# Design review: a minibinder for Ructibacterium gallinarum TnpV

Target, TnpV protein: MTELTYTQNGDYLMPDLTAEVQSQRIGKYGMIRLKFLKNNRRSLYSAMKIKGTLMEHLTEMDKIAREQVEGMVSQMAQAESVTEQMKADNPLEWTRRMNNFKHSAEEIVISSLLHS

Starting binder: SKLEKVERALENLYETIKDNPDEYSPAERREIMQLFLEVAEESLSDVISDPKEVKRIMKKVRKRAKEDLEDLLNQ

In silico complex, binder last:
């Protein structure tokens, strides 16, 4: 037997035939999780590849991470009164503040969820 | 074939980034493509015992991935 069952189809990063549904999109947070597992959790990474559950895990982690970041950014914007009116009045400042919120939220989610 | 499976996975990654341009910065697109290549070579090495064959396949995959990345960075 020359092949392991985890990757007989070669789909270690990408969703299956339902990609247009986007339910199995890995996204950038899923890729951050993949990098962490590959470099810091070798036994878990290998087990997920062999079992064929790696794609599902990465897709789920990406979804959870994205929802957490979006929720945290929304909370930060509300707390600092960064509004649609500000976006209209000063779009460059609005963008700068929103990007700062996202950076802060991402650092928290990466450390607490994706690197666990 | 193993090459065809890797090329299909690369195409799926390309489409994902292309269809979601606001989610991926240029730096992230480069990093994601590099990670794909690392995982692809590792996965091929797990199932192909001849390292020369893995190297041959990965030469083709890296060439295609470079072209795809250049296209994605020029959007």
């Amino acid at each position: 037997m020359t092949e392991l069952t985890y990757t007989q189809n070669g789909d270690y990063l990408m969703p299956d035939l339902t990609a247009e549904v986007q339910s199995q999109r890995i996204g950038k947070y899923g890729m951050i999780r993949l990098k962490f597992l590959k470099n810091n959790r070798r036994s878990l990474y290998s087990a997920m590849k062999i079992k064929g559950t790696l794609m599902e895990h990465l897709t789920e982690m990406d979804k959870i991470a994205r929802e957490q970041v979006e929720g945290m950014v929304s909370q930060m914007a509300q707390a600092e009164s960064v509004t649609e009116q500000m976006k209209a009045d000063n779009p460059l400042e609005w963008t700068r503040r929103m990007n700062n919120f996202k950076h802060s939220a991402e650092e928290i989610v990466i450390s607490s969820l994706l690197h666990s | 074939s193993k090459l065809e499976k890797v090329e299909r996975a690369l195409e799926n990654l390309y489409e994902t980034i292309k269809d979601n341009p606001d989610e991926y910065s240029p730096a992230e697109r480069r990093e994601i493509m590099q990670l794909f290549l690392e995982v692809a070579e590792e996965s091929l090495s797990d199932v192909i015992s001849d390292p020369k064959e893995v190297k041959r396949i990965m030469k083709k995959v890296r060439k295609r991935a470079k072209e795809d990345l250049e296209d994605l960075l020029n959007q």

All structures and binding outcomes here are computed predictions, not measurements.

## Round 1: Val6Glu + Phe36Gln

Next to the starting design, the Val6Glu + Phe36Gln variant is predicted to bind worse. Neither binder residue has a steady target contact beforehand, and the variant cannot be placed reliably. Losing hydrophobic side chains may disturb the binder's own packing.

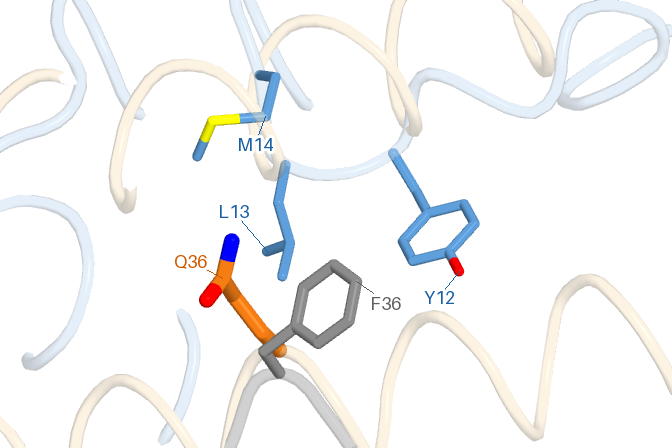
Phe36Gln on the earlier pose near target Tyr12, Leu13 and Met14, with the old side chain gray, the new orange and target residues blue. In every panel, a dashed line is a polar contact in that particular model; a bond that most other predictions lack is treated as absent in the text.

## Round 2: Lys5His + Glu42Tyr

The predicted effect of Lys5His + Glu42Tyr on binding is negative. Binder Lys5 makes no steady contact, while Glu42 forms salt bridges with target Lys38 and Arg42 and hydrogen-bonds to Tyr45. The variant has no dependable pose, so neither substitution can be singled out.

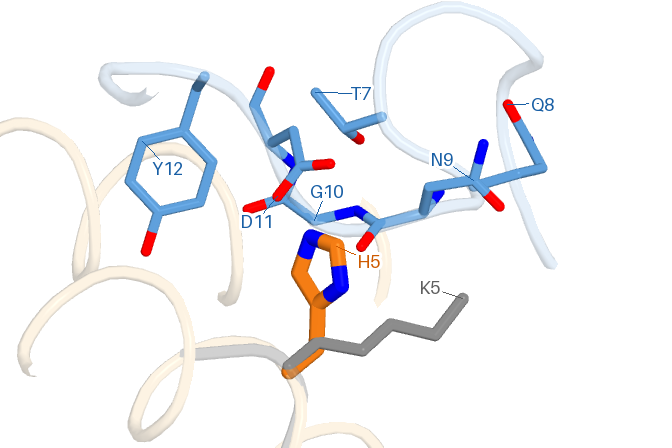
Lys5His on the earlier pose, with target Thr7 through Tyr12.

## Round 3: Glu28Tyr + Val39Ala

When Glu28Tyr + Val39Ala is modeled, the complex is destabilized. Binder Glu28 had paired with target Lys28, and Val39 had rested against target Leu34 and Lys38. Lost charge or lost bulk could be responsible, but the new pose is too uncertain to tell.

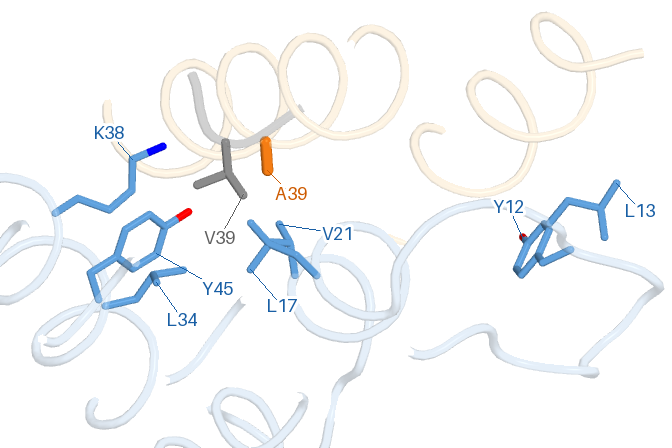
Val39Ala, with target residues including Leu34, Lys38 and Tyr45.

## Round 4: Asn12Phe + Glu15Asp

Asn12Phe + Glu15Asp is predicted to bind far better than the starting design. Binder Asn12, in the first helix, had no steady partner; Phe12 packs against target Ile26 and Met55. Position 15 stays out of contact.

The pose shifts, bringing binder Ala9 onto target Met55 and Leu13 onto Met31 and Met55, while binder Glu28 loses its salt bridge. Burial of this hydrophobic patch is the likely benefit, although the substitutions are not tested separately. This variant becomes the incumbent.

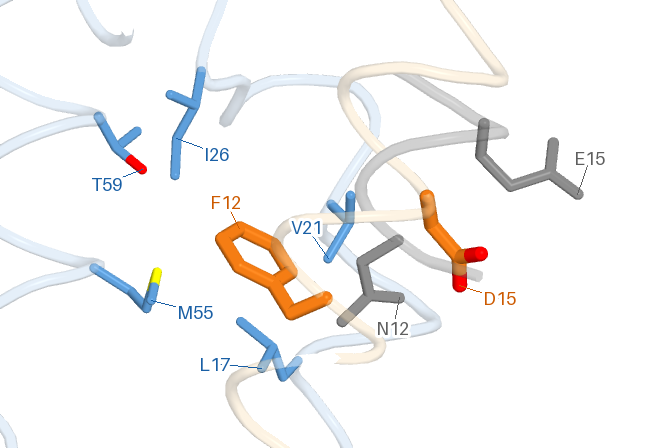
Asn12Phe + Glu15Asp, with the old binder laid onto the new pose near target Ile26, Met55 and Thr59.

## Round 5: Val39Asp + Glu42Leu

The computed effect of Val39Asp + Glu42Leu on binding is strongly negative, and no reliable pose emerges. In the incumbent, Val39 lies against target Leu34 and Lys38, and Glu42 engages target Arg42, Tyr45 and Lys49. Placing a carboxylate against Leu34 is a plausible cost, but it cannot be separated from the change at position 42.

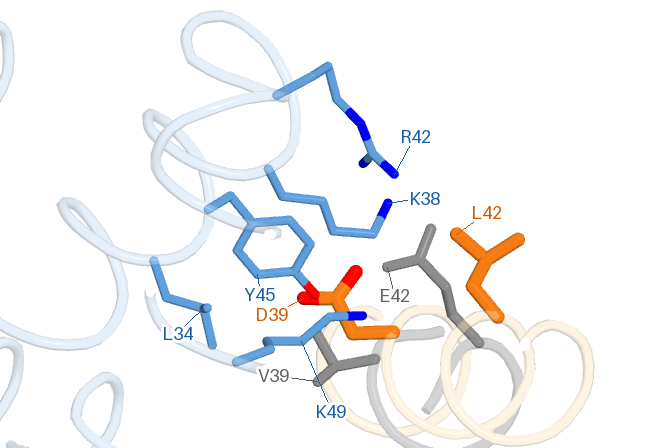
Val39Asp + Glu42Leu on the earlier pose, with target Leu34, Lys38, Arg42, Tyr45 and Lys49.

## Round 6: Glu11Ser

Modeling Glu11Ser greatly destabilizes the complex. Binder Glu11 has no steady target partner, and the variant's placement is uncertain, so contacts offer no explanation. Serine's low helix propensity might unsettle the first helix.

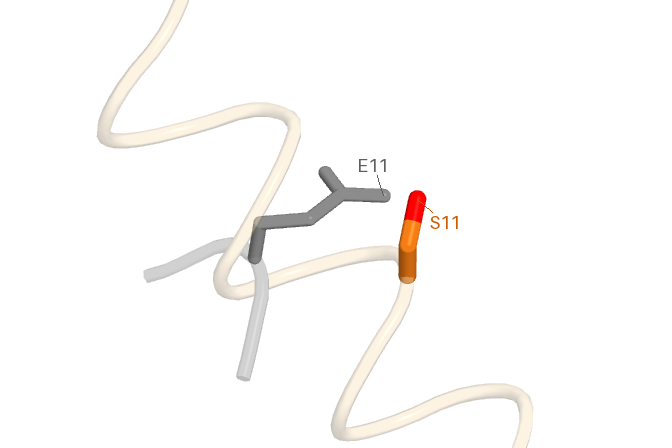
Glu11Ser on the earlier pose, with no target residue close enough to draw.

## Round 7: Ile32Phe

Next to the incumbent, the Ile32Phe variant is predicted to bind better. In the binder's second helix, Ile32 touched only target Met31, whereas Phe32 also reaches Lys28. Binder Thr16 and Tyr24 gain hydrogen bonds to the target's Ile26 backbone, and Tyr24 settles against Met31 while giving up its bond to the Lys28 backbone. The benefit may owe as much to these adjustments as to the ring itself. Ile32Phe is carried forward.

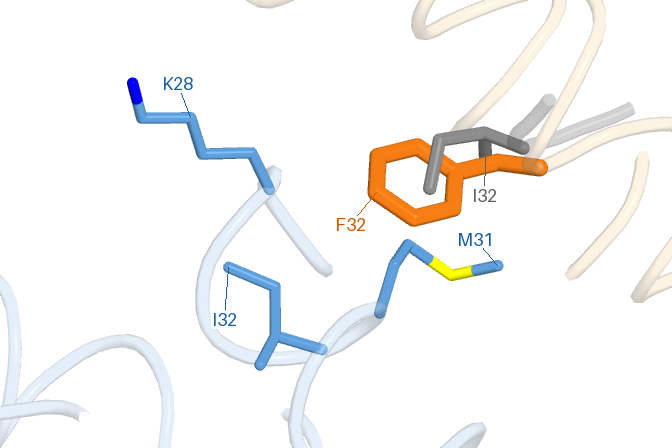
Ile32Phe, with target Lys28, Met31 and Ile32.

## Round 8: Thr16Glu + Ile17Met

The predicted effect of Thr16Glu + Ile17Met on binding is about neutral. Binder position 16 trades its packing and hydrogen bond at target Ile26 for a salt bridge with Arg25 and contact with Gly27. Met17 drops the contact Ile17 had with target Met31.

The pose shifts, and binder Glu23 also pairs with Arg25, but Ala9 and Phe12 leave target Met55. Polar gains seem to offset hydrophobic losses, and the incumbent stays.

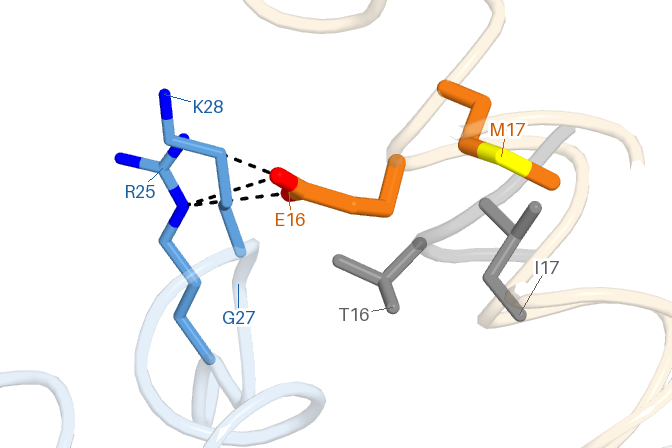
Thr16Glu + Ile17Met, with the old binder laid onto the new pose near target Arg25, Gly27 and Lys28.

## Round 9: Phe12Gln + Glu23Gln

With Phe12Gln + Glu23Gln, the modeled complex is sharply destabilized. Binder Gln12 hydrogen-bonds to the target's Gln24 backbone but loses the ring's packing against Gln24, Ile26 and Met55. In the binder's loop, Gln23 bonds to target Arg25, giving up the Arg66 salt bridge and contacts with Gly27 and Lys28. Binder Tyr24 also lets go of target Ile26 and Met31. Relieving Glu23's like-charge approach to target Asp62 apparently cannot repay these combined losses.

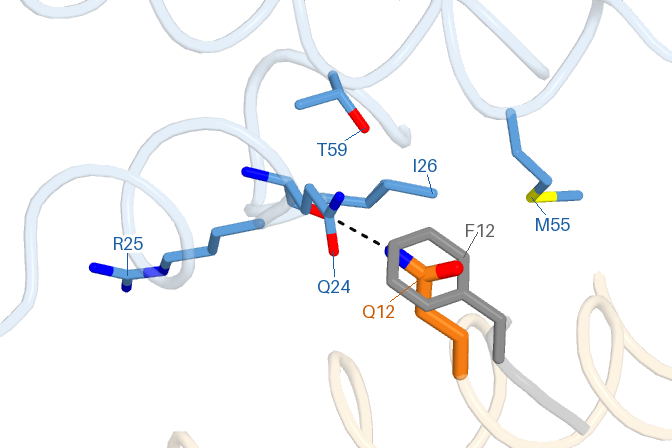
Phe12Gln, with target Gln24, Arg25, Ile26, Met55 and Thr59.

## Round 10: Leu35Phe + Glu38Val

Leu35Phe + Glu38Val is predicted to bind far worse than the incumbent. Binder Phe35 adds target Met31 and Lys38 to the leucine's partners, Leu34 and Lys35, while Val38 only grazes the Lys38 that Glu38 had paired with. Binder Leu13 loses target Met31, and Tyr24 loses Ile26 and Gly27. The ring may crowd its neighbors, or the missing salt bridge may be the larger cost.

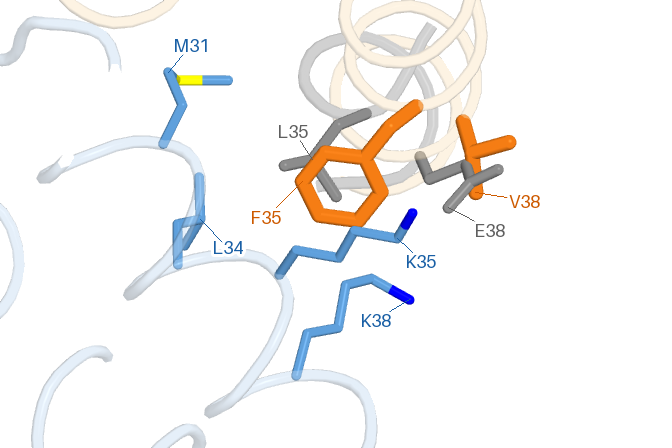
Leu35Phe + Glu38Val, with target Met31, Leu34, Lys35 and Lys38.

## Round 11: Thr16Ser + Asp68Glu

The computed effect of Thr16Ser + Asp68Glu on binding is positive. Binder Ser16 keeps the threonine's packing and backbone hydrogen bond at target Ile26, and binder Asp19 gains a salt bridge with target Arg25. Position 68, in the third helix, has no steady contact either way. The smaller serine may let the target loop settle closer, or glutamate may favor the binder's helix. Both substitutions join the incumbent.

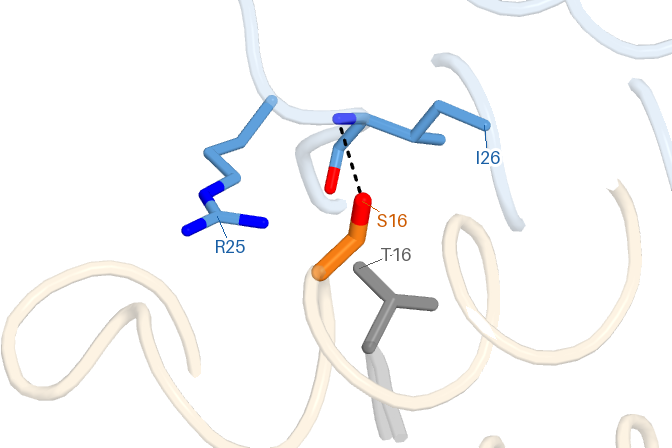
Thr16Ser, with target Arg25 and Ile26.

## Round 12: Arg8Glu

When Arg8Glu is modeled, the complex is essentially unaffected. Neither side chain holds a target contact, which probably explains why this first-helix position tolerates charge reversal. The substitution is not kept.

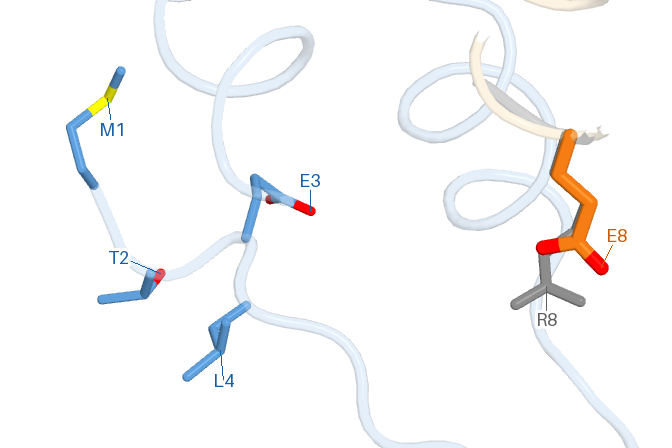
Arg8Glu, with target Met1 through Leu4.

## Round 13: Glu28Trp + Leu35Met

Against the incumbent, Glu28Trp + Leu35Met is predicted to bind much worse. Binder Glu28 only brushed target Lys28; Trp28 packs against target Ile32, and Met35 adds Met31 to the leucine's contacts. However, the pose shifts: binder Phe12 and Leu13 leave target Met55, and Tyr24 loses its bond to Ile26. The added packing seems to come at the expense of a more useful arrangement.

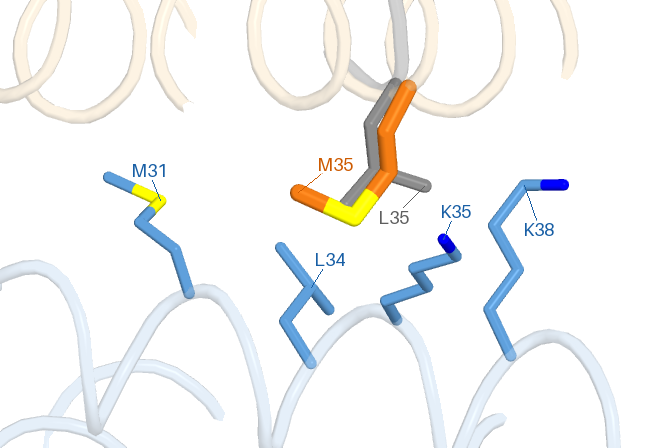
Leu35Met, with target Met31, Leu34, Lys35 and Lys38.

## Round 14: Glu11Val + Phe32Val

The predicted effect of Glu11Val + Phe32Val on binding is roughly neutral. Binder Val11 makes no steady contact, and Val32 keeps target Met31 but loses Lys28. The pose shifts, breaking the salt bridges from binder Asp19 to target Arg25 and from Glu31 to Lys35. The contacts do not explain why this costs so little, but neither the charge at 11 nor the ring at 32 appears indispensable. The incumbent stands.

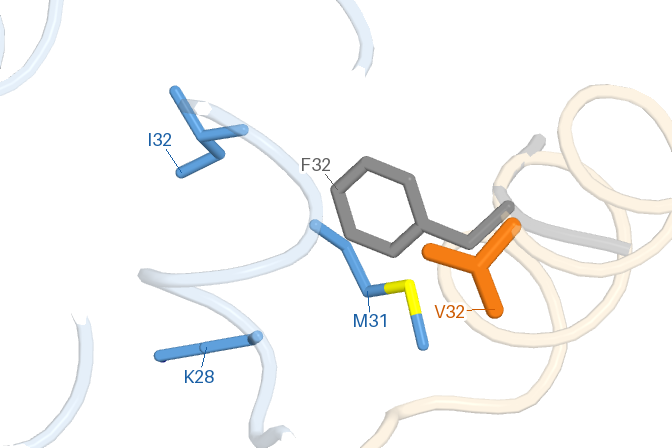
Phe32Val, with target Lys28, Met31 and Ile32.

## Round 15: Glu7Leu

Modeling Glu7Leu leaves the complex about as stable as before. Binder position 7 lies away from the target, so leucine presumably finds nothing there to bury against. It is not adopted.

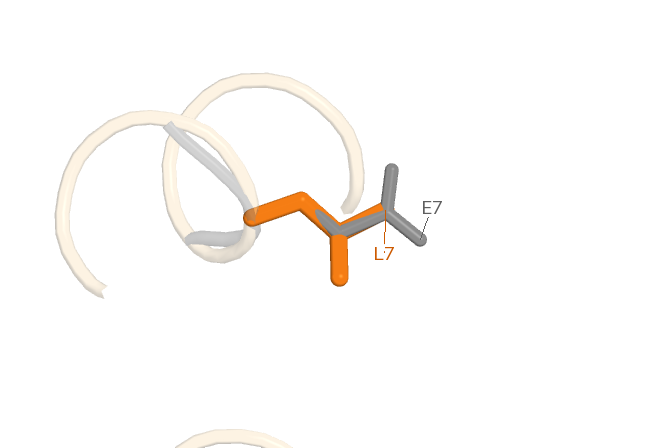
Glu7Leu, with the old binder laid onto the new pose and no target residue close enough to draw.

## Round 16: Glu42Gly

The Glu42Gly variant is predicted to bind about as well as the incumbent. Binder Glu42 had salt bridges with target Lys38, Arg42 and Lys49 and a hydrogen bond to Tyr45; glycine barely reaches Lys49. Such polar contacts may gain little over contact with water. The losses in rounds 2 and 5 therefore more likely reflect the accompanying substitutions or the bulky replacements. The incumbent is unchanged.

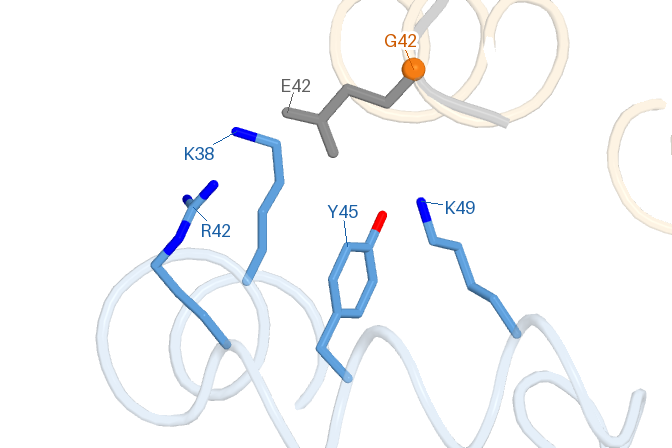
Glu42Gly, with target Lys38, Arg42, Tyr45 and Lys49.

## Round 17: Phe12Tyr

The computed effect of Phe12Tyr on binding is about neutral. Binder Tyr12 retains packing against target Ile26 and Met55, loses Gln22, and adds hydrogen bonds to Thr59 and the Gln24 backbone. The shared ring probably does the work, with the new bonds just repaying the hydroxyl's desolvation. Phe12 stays.

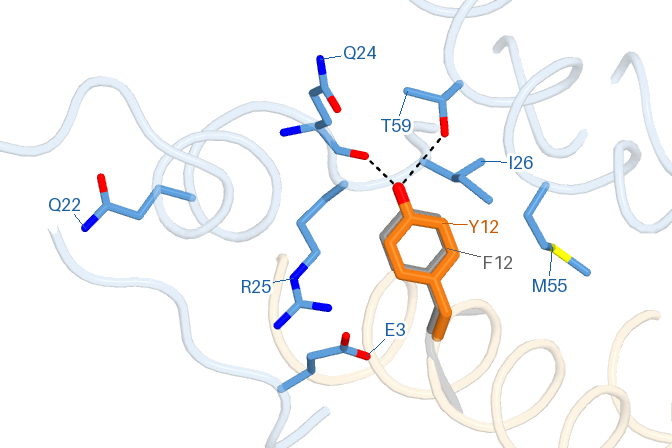
Phe12Tyr, with target residues including Gln22, Gln24, Ile26, Met55 and Thr59.

## The final design and what TnpV favors

The best design comes from round 11 and carries Asn12Phe + Glu15Asp + Thr16Ser + Ile32Phe + Asp68Glu. It has a confidently modeled interface and is predicted to bind far better than the start.

Final binder: SKLEKVERALEFLYDSIKDNPDEYSPAERREFMQLFLEVAEESLSDVISDPKEVKRIMKKVRKRAKEELEDLLNQ

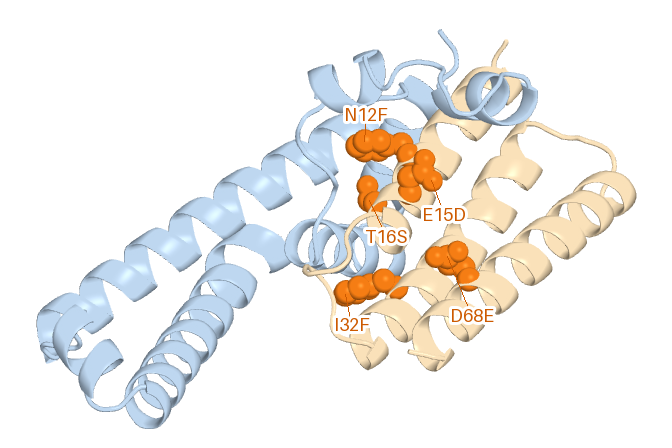
The final complex, with the target pale blue, the binder pale orange and side chains that differ from the start as orange spheres.

The predictions favor hydrophobic coverage of target Ile26, Met31, Leu34 and Met55. An aromatic residue at binder position 12, either Phe or Tyr, suits this patch, supported by Ala9, Leu13 and Ile17. A small hydroxyl side chain at 16 and Tyr24 hold the target's Ile26 backbone. Along the binder's second helix, the favored set is a hydrophobic residue at 32, with Phe preferred to Ile, plus Leu35 and Val39.

Acidic binder residues at 19, 23, 31, 38, 42 and 46 complement the target's lysines and arginines, though Glu42 can give way to glycine at little predicted cost.

The predictions argue against serine at binder position 11. They also disfavor glutamine at 12 and 23, Phe or Met at 35, valine at 38, aromatics at 28, and Ala or Asp at 39, though each of these appears only in a paired substitution. Extra contacts are no advantage in these models when they displace the binder from target Ile26 and Met55.